# Designing a minibinder for ribosomal protein L7ae

The surface this binder covers on 50S ribosomal protein L7ae is an exposed strand flanked by helices, with leucine and valine side chains lying among charged ones. The binder is a three-helix miniprotein of 84 residues. Every structure and binding outcome here is a computational prediction, and none comes from an experiment.

Target sequence: MKEALNLLGLARRAGRLAAGRQAVRRNINRGKLLILAEDLSAREKERWHSEGKKYGFKVLEFSKKDELGRALGMRPVGILLLMDRGFARKMEVLLGEENLQKDSSR

Starting binder: SSEEINRRVRAKARFYKETILDYIKDAESNPEGVPVVVYLYLKNFHNSLLSLREEMGSNELLDRMIRISEEMVERAKEIARAAR

A model of the two together, with the target as the first chain:
Amino acid sequence: MKEALNLLGLARRAGRLAAGRQAVRRNINRGKLLILAEDLSAREKERWHSEGKKYGFKVLEFSKKDELGRALGMRPVGILLLMDRGFARKMEVLLGEENLQKDSSR
Amino acid sequence: SSEEINRRVRAKARFYKETILDYIKDAESNPEGVPVVVYLYLKNFHNSLLSLREEMGSNELLDRMIRISEEMVERAKEIARAAR
């Protein structure tokens, strides 16, 4: 999880991450991957999954609002949009590998 | 309420199917990560169904899809581990 959070921080510093509802809305046509905090309501998560279908970006649920905010140097934030395919692909692989490691006994 | 649960289950299933197929298409140049990312999206699908059950309660379709998605996650996990 630390590597995935670090990658989000790097993406933000590179100008390839929109953080928060308003910034995501302003950039929604450029989105490649939307990250939703796990502690968002199920209704809000469903709404953003529908936006992903509408605009053609993928959606993953990851982390919690407080943790994401800390990783980005912001107040708690539940909605992040990666606007670069390279960052998005790295995030998908990192999250997949981290989840696989968590679910496996070593 | 059962009708709404069913609609949301079918919408989730369609969304994650499309997401996985799109990822596989996009990953042609780097297929090595495909098993672990497919596992990731199936795990997200399963968790999304669990969240729906927590929000709205369950019915026959949702319970069945939770069981099916759990099996899909386990198979994808085995494939991803074997690919490593």

Each round makes replacements in the best binder design so far, and they carry forward only if they improve on it.

## Round 1: Y41E/K43N

Q: Is Y41E/K43N predicted to bind more strongly or more weakly than the starting design?

A: Far more weakly. On the binder's second helix, Y41 rests against target K58 and L60 and hydrogen-bonds to E92, while binder K43 pairs with target D103. The variant has no reliable bound arrangement. A glutamate near target E92 may be repelled, but either replacement could be responsible.

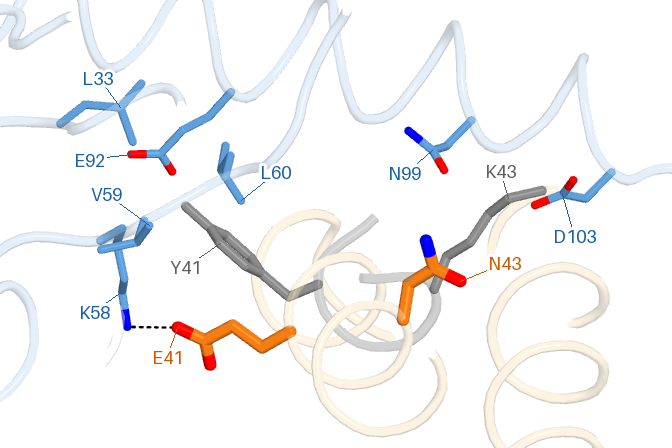
Y41E/K43N, with old side chains in gray, new ones in orange, and target residues including L60, E92 and D103 in blue. Each close-up shows one of several predicted models, with close polar atoms joined by dashes; the description keeps to bonds found in a majority of the models.

## Round 2: N44K

Q: Does N44K leave predicted affinity intact?

A: No, it drops. Binder N44 touches target L60 and hydrogen-bonds to the backbone of E61. Lysine keeps the first contact but loses the bond, suggesting that an amide suits this strand better. Binder R8 also loses its salt bridge to target E46.

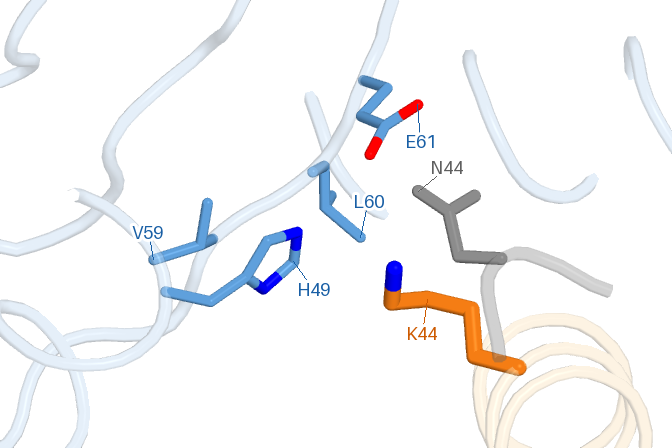
N44K beside target V59, L60 and E61.

## Round 3: R84F

Q: Does R84F hurt predicted binding?

A: Yes. The binder's last residue, R84, forms a salt bridge with target E97. Phenylalanine has no charge to offer and finds no lasting contact in exchange, which probably explains the loss.

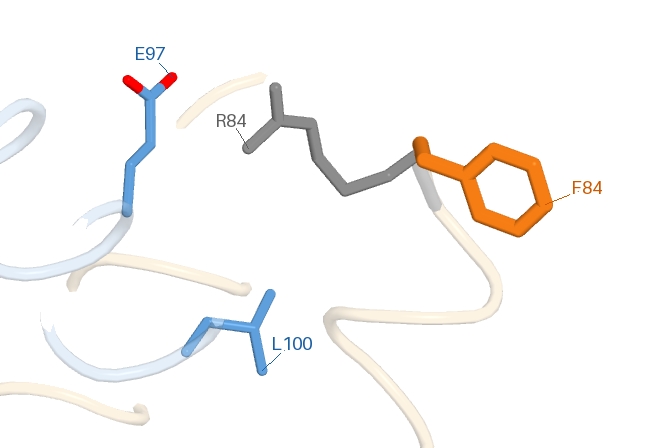
R84F with target E97 and L100.

## Round 4: V37M/N44I

Q: Is V37M/N44I a stronger or weaker binder in the prediction?

A: Much weaker. Binder V37 sits against target E92 and V93, where methionine may be too long, and isoleucine cannot reproduce the side-chain hydrogen bond of binder N44. The variant cannot be placed reliably, so both explanations are tentative.

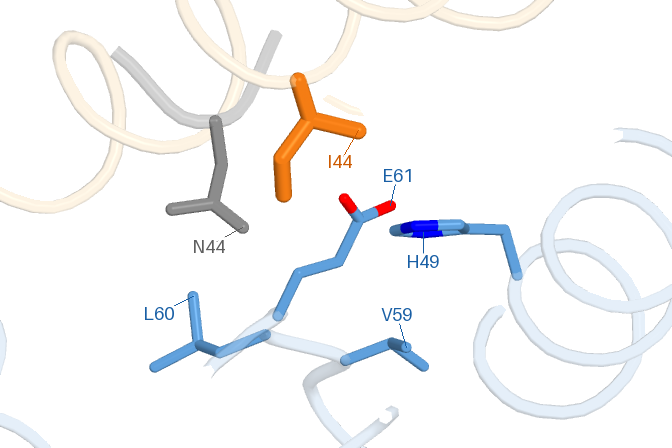
N44I near target L60 and E61.

## Round 5: E18D/N44Q

Q: Does E18D/N44Q leave computed affinity where it is?

A: No, it actually rises, and both replacements carry forward. Binder Q44 keeps the contact with target L60 and the bond to the E61 backbone. On the first helix, E18 only grazes target K53, and D18 has no steady partner. The longer amide may fit more comfortably, but the contacts do not clearly explain the gain.

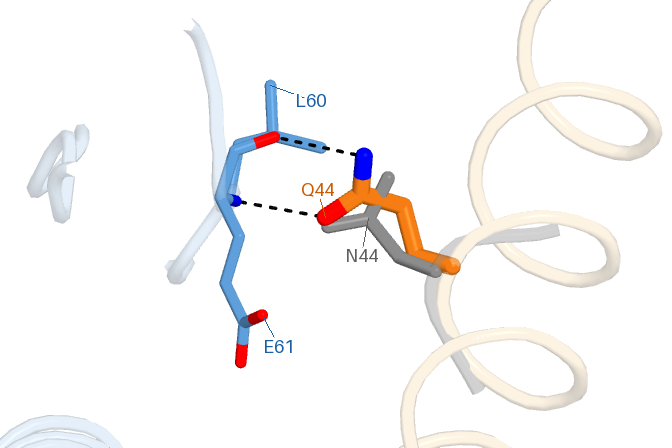
N44Q beside target L60 and E61.

## Round 6: Y39H/A80Y

Q: Does Y39H/A80Y harm modelled binding?

A: Yes, badly. Binder Y39 and third-helix A80 both touch target L100, as do their replacements, and H39 still bonds to target D103. However, binder R81 leaves L100 and Q44 loses its bond to the strand. Extra bulk at position 80 may shift the fit, though histidine could contribute.

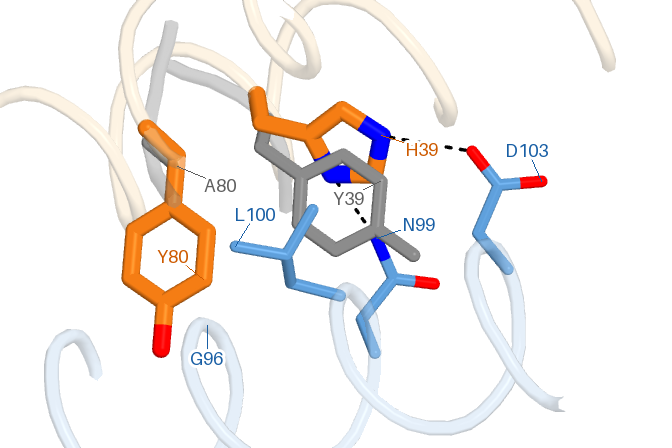
Y39H/A80Y around target N99, L100 and D103.

## Round 7: A80G/R84H

Q: Should we expect stronger or weaker binding from A80G/R84H?

A: Far weaker, by prediction. Binder A80 and R84 both lie against target L100 at this stage. Glycine hardly reaches it, histidine rests on target E97 instead, and binder Q44 loses its strand bond. Poorer coverage of that leucine is a plausible cause.

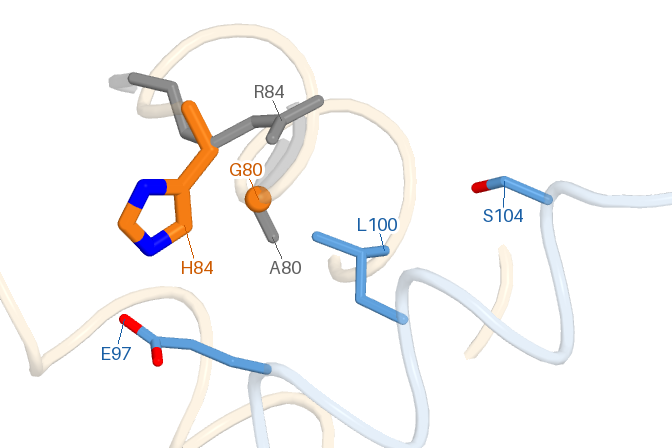
A80G/R84H with target E97, L100 and S104.

## Round 8: N30Q/L40Q

Q: Does predicted affinity survive N30Q/L40Q?

A: No, it falls sharply, and no dependable complex emerges. Binder N30, in a loop, has no steady target contact, whereas L40 nestles among target L60, E92, L95 and G96. Burying a polar amide in that largely nonpolar hollow is the likelier problem.

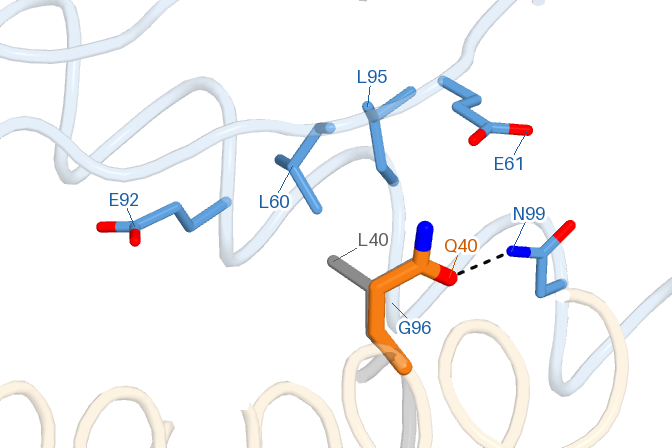
L40Q among target L60, E92, L95 and G96.

## Round 9: T19S/R81L

Q: Does T19S/R81L hurt computed binding?

A: No, it helps greatly, and this becomes the best design so far. Binder S19 touches target K58 just as threonine does. On the third helix, L81 gives up arginine's hydrogen bond to target S104 but stays against L100, and binder Y23 gains contact with target R89. Leucine against leucine may make a better nonpolar match, though neither replacement is tested alone.

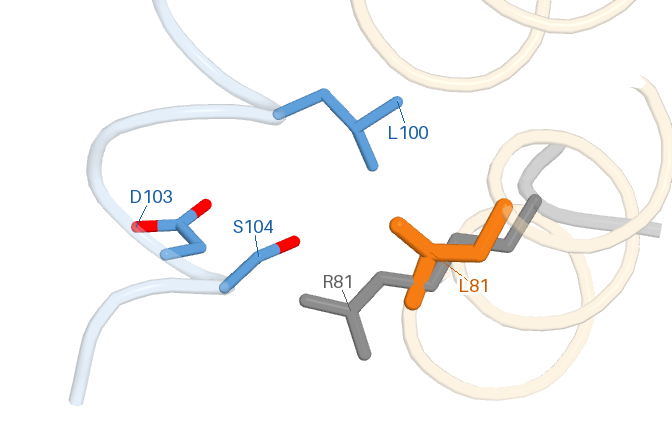
R81L near target L100, D103 and S104.

## Round 10: Y23V

Q: Is Y23V predicted to be stronger or weaker than the best design so far?

A: Neither; it is about on par and is not kept. Binder Y23, on the first helix, leans on target R89 and bonds to it through the backbone. Valine loses both contacts, but the backbone of binder N30 picks up R89, perhaps compensating.

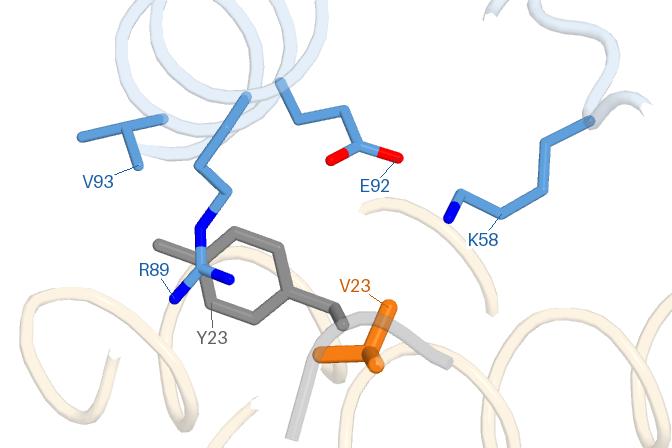
Y23V with target K58, R89, E92 and V93.

## Round 11: F15Y

Q: Does F15Y preserve modelled affinity?

A: No, it drops. Binder F15, on the first helix, lies across target G52, K53, K58 and V59. Tyrosine instead hydrogen-bonds to target H49 and the V59 backbone, while binder Y23 loses its bond to target R89. The new bonds apparently do not repay the rearrangement.

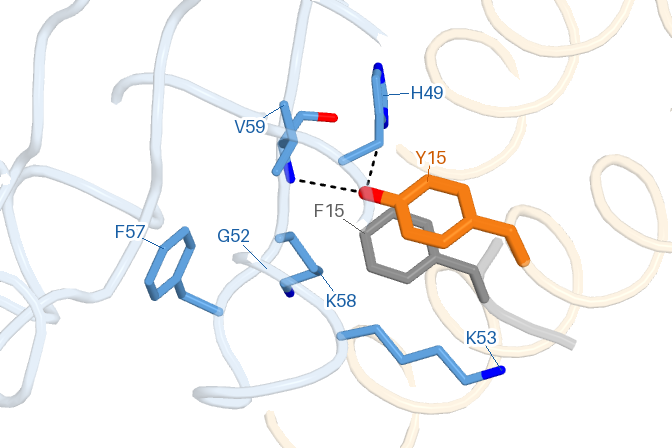
F15Y near target H49, K53 and V59.

## Round 12: L40F/Q44H

Q: Is L40F/Q44H expected to hurt binding?

A: Yes, severely. Binder L40 and Q44 both meet target L60, and the variant yields no trustworthy placement. Phenylalanine may overfill the hollow that leucine occupies, and histidine may miss the backbone of target E61.

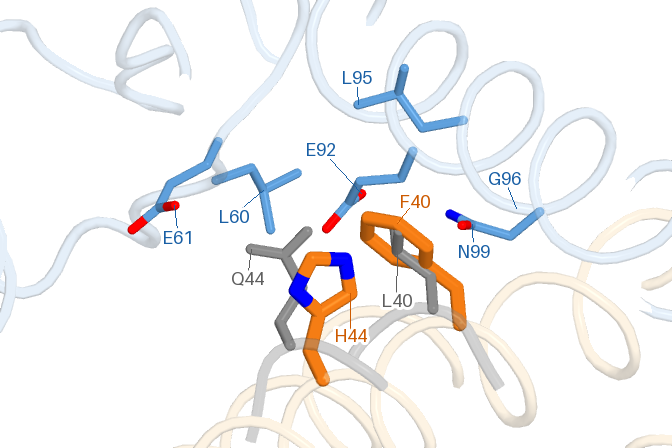
L40F/Q44H beside target L60, E61 and L95.

## Round 13: K77R

Q: Does K77R strengthen or weaken predicted binding?

A: Neither, so lysine stays. Binder K77, on the third helix, touches target D103 and bonds to its backbone. Arginine only brushes target L100, D103 and S104, which suggests that this bond contributes little.

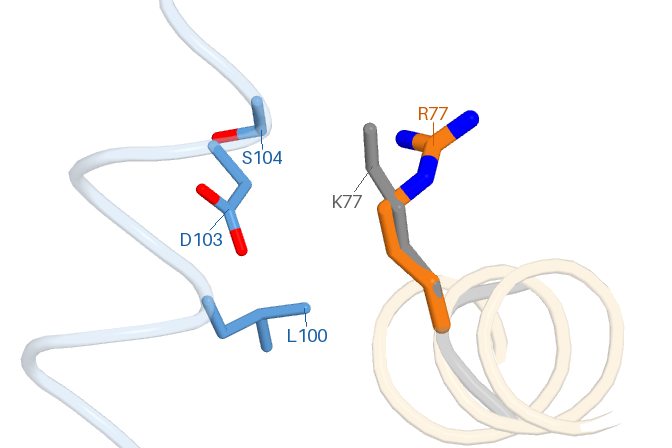
K77R with target L100, D103 and S104.

## Round 14: K12L/K43S

Q: Is computed affinity intact after K12L/K43S?

A: No, it declines. Binder position 12 has no steady target partner with either residue. At 43, serine trades the salt bridge with target D103 for a hydrogen bond to N99. The lost charge pair is the more visible explanation, though position 12 cannot be excluded.

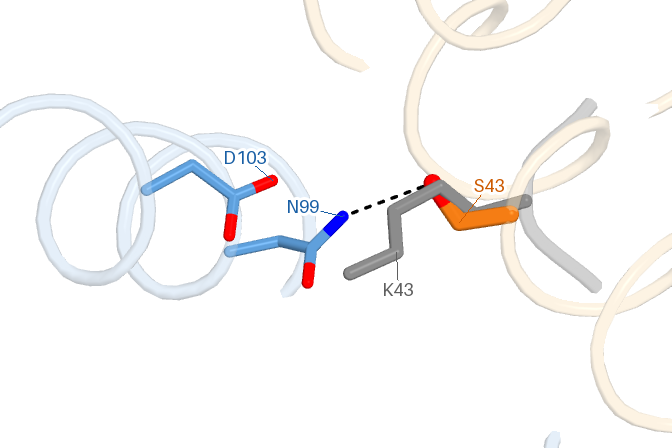
K43S near target N99 and D103.

## Round 15: Y23Q/Y41F

Q: Does Y23Q/Y41F damage predicted binding?

A: No, it is essentially unchanged, and the pair is not kept. Binder Q23 still bonds to target R89. Binder F41 loses the hydrogen bond to target E92 but lies against K58 and L60, suggesting that the ring matters more than its hydroxyl.

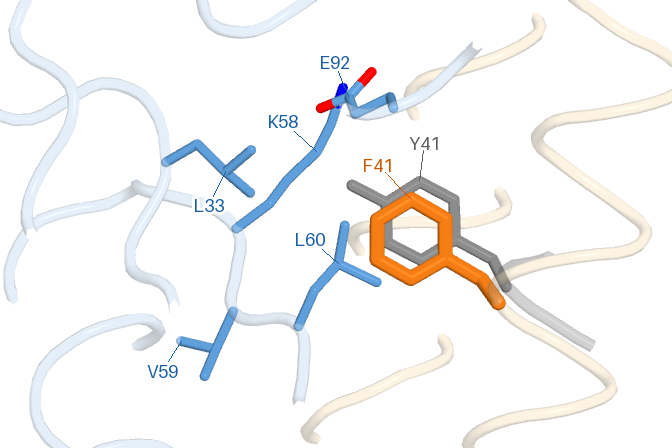
Y41F beside target K58, L60 and E92.

## Round 16: Y39H/A80R

Q: Is Y39H/A80R modelled as a stronger or weaker binder?

A: Much weaker. Binder H39 bonds to target N99 and D103, and R80 touches L100, but binder L81 loses its hold on that leucine. As in round 6, a large residue at 80 may displace its neighbor. Both rounds include Y39H, however, so histidine could equally be responsible.

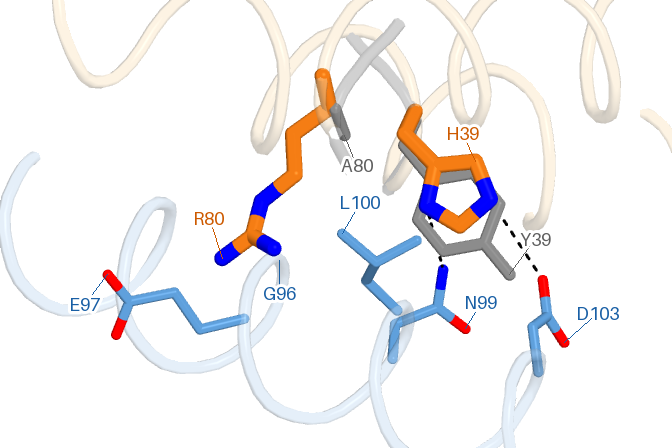
Y39H/A80R around target N99, L100 and D103.

## Round 17: F15E

Q: Does F15E leave predicted affinity unchanged?

A: No, it increases, and E15 carries forward. Glutamate exchanges phenylalanine's packing for contact and a hydrogen bond with target H49, while binder D26 and E28 gain salt bridges to target R89. Tyrosine also bonds to H49, so that bond alone cannot explain the gain. A negative charge may suit the neighborhood of target K53 and K58.

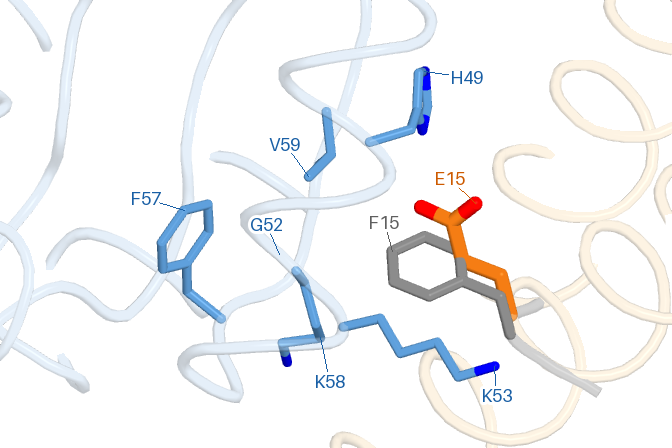
F15E near target H49, K53 and K58.

## Round 18: E15Q/S19D

Q: Does E15Q/S19D hurt modelled binding?

A: Yes, greatly. Binder Q15 loses target H49 and only skims K53, and binder D26 loses its salt bridge to target R89. Binder D19, like serine, touches target K58 without forming a salt bridge. An acid at 19 apparently cannot stand in for one at 15, and may carry its own cost.

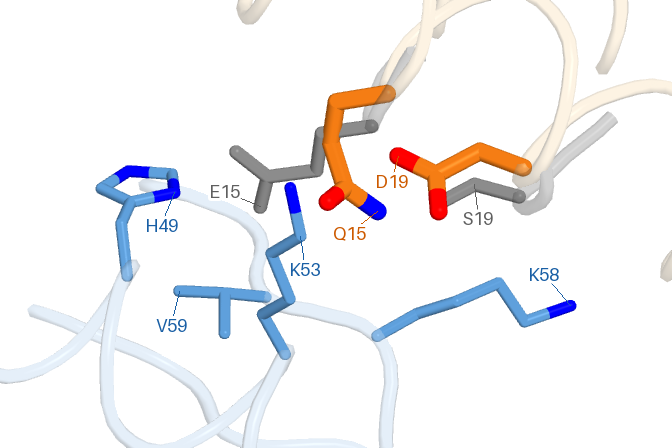
E15Q/S19D with target H49, K53 and K58.

## Round 19: Y41K/A80D

Q: Is predicted binding stronger or weaker with Y41K/A80D?

A: Far weaker, with no convincing bound structure. Binder Y41 and A80 cover target L60 and L100, respectively. Both replacements would put a charge against a leucine, probably shedding water with little in return.

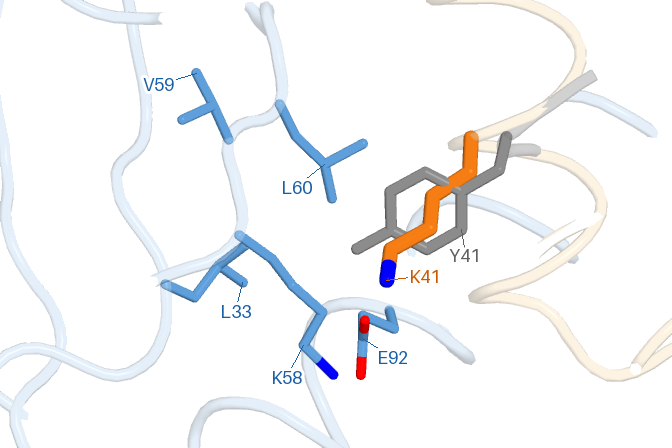
Y41K laid onto the earlier design's pose, with target K58, L60 and E92.

## What this target wants

The best design overall comes from round 17. It carries F15E/E18D/T19S/N44Q/R81L and is predicted to bind far better than the start, with a confidently modelled interface.

Final binder: SSEEINRRVRAKAREYKDSILDYIKDAESNPEGVPVVVYLYLKQFHNSLLSLREEMGSNELLDRMIRISEEMVERAKEIALAAR

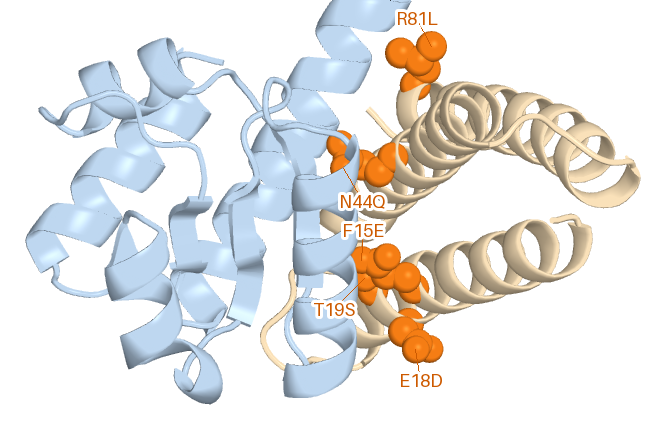
The whole final complex, with the target in pale blue, the binder in pale orange, and side chains that differ from the start as orange spheres.

The predictions favor a closely fitted core on the binder's second helix: leucine at 40 between target L60 and L95, an aromatic ring at 41, and probably a compact valine at 37. Beside these, they favor an amide at 44 for the backbone of target E61 and a positive charge at 43 for target D103.

Around target L100, the favored binder combination is Y39, a small A80, a nonpolar L81 and R84. Toward the target's basic side, it is glutamate at 15 beside target H49, serine at 19, and loop acids facing target R85 and R89. Binder positions 23 and 77 tolerate the alternatives tried.

The predictions disfavor new charge or polarity against the target's leucines, extra bulk in the core, and loss of the hydrogen bond to the strand. Many of these preferences rest on paired replacements, so they are firmer for each patch than for any single residue.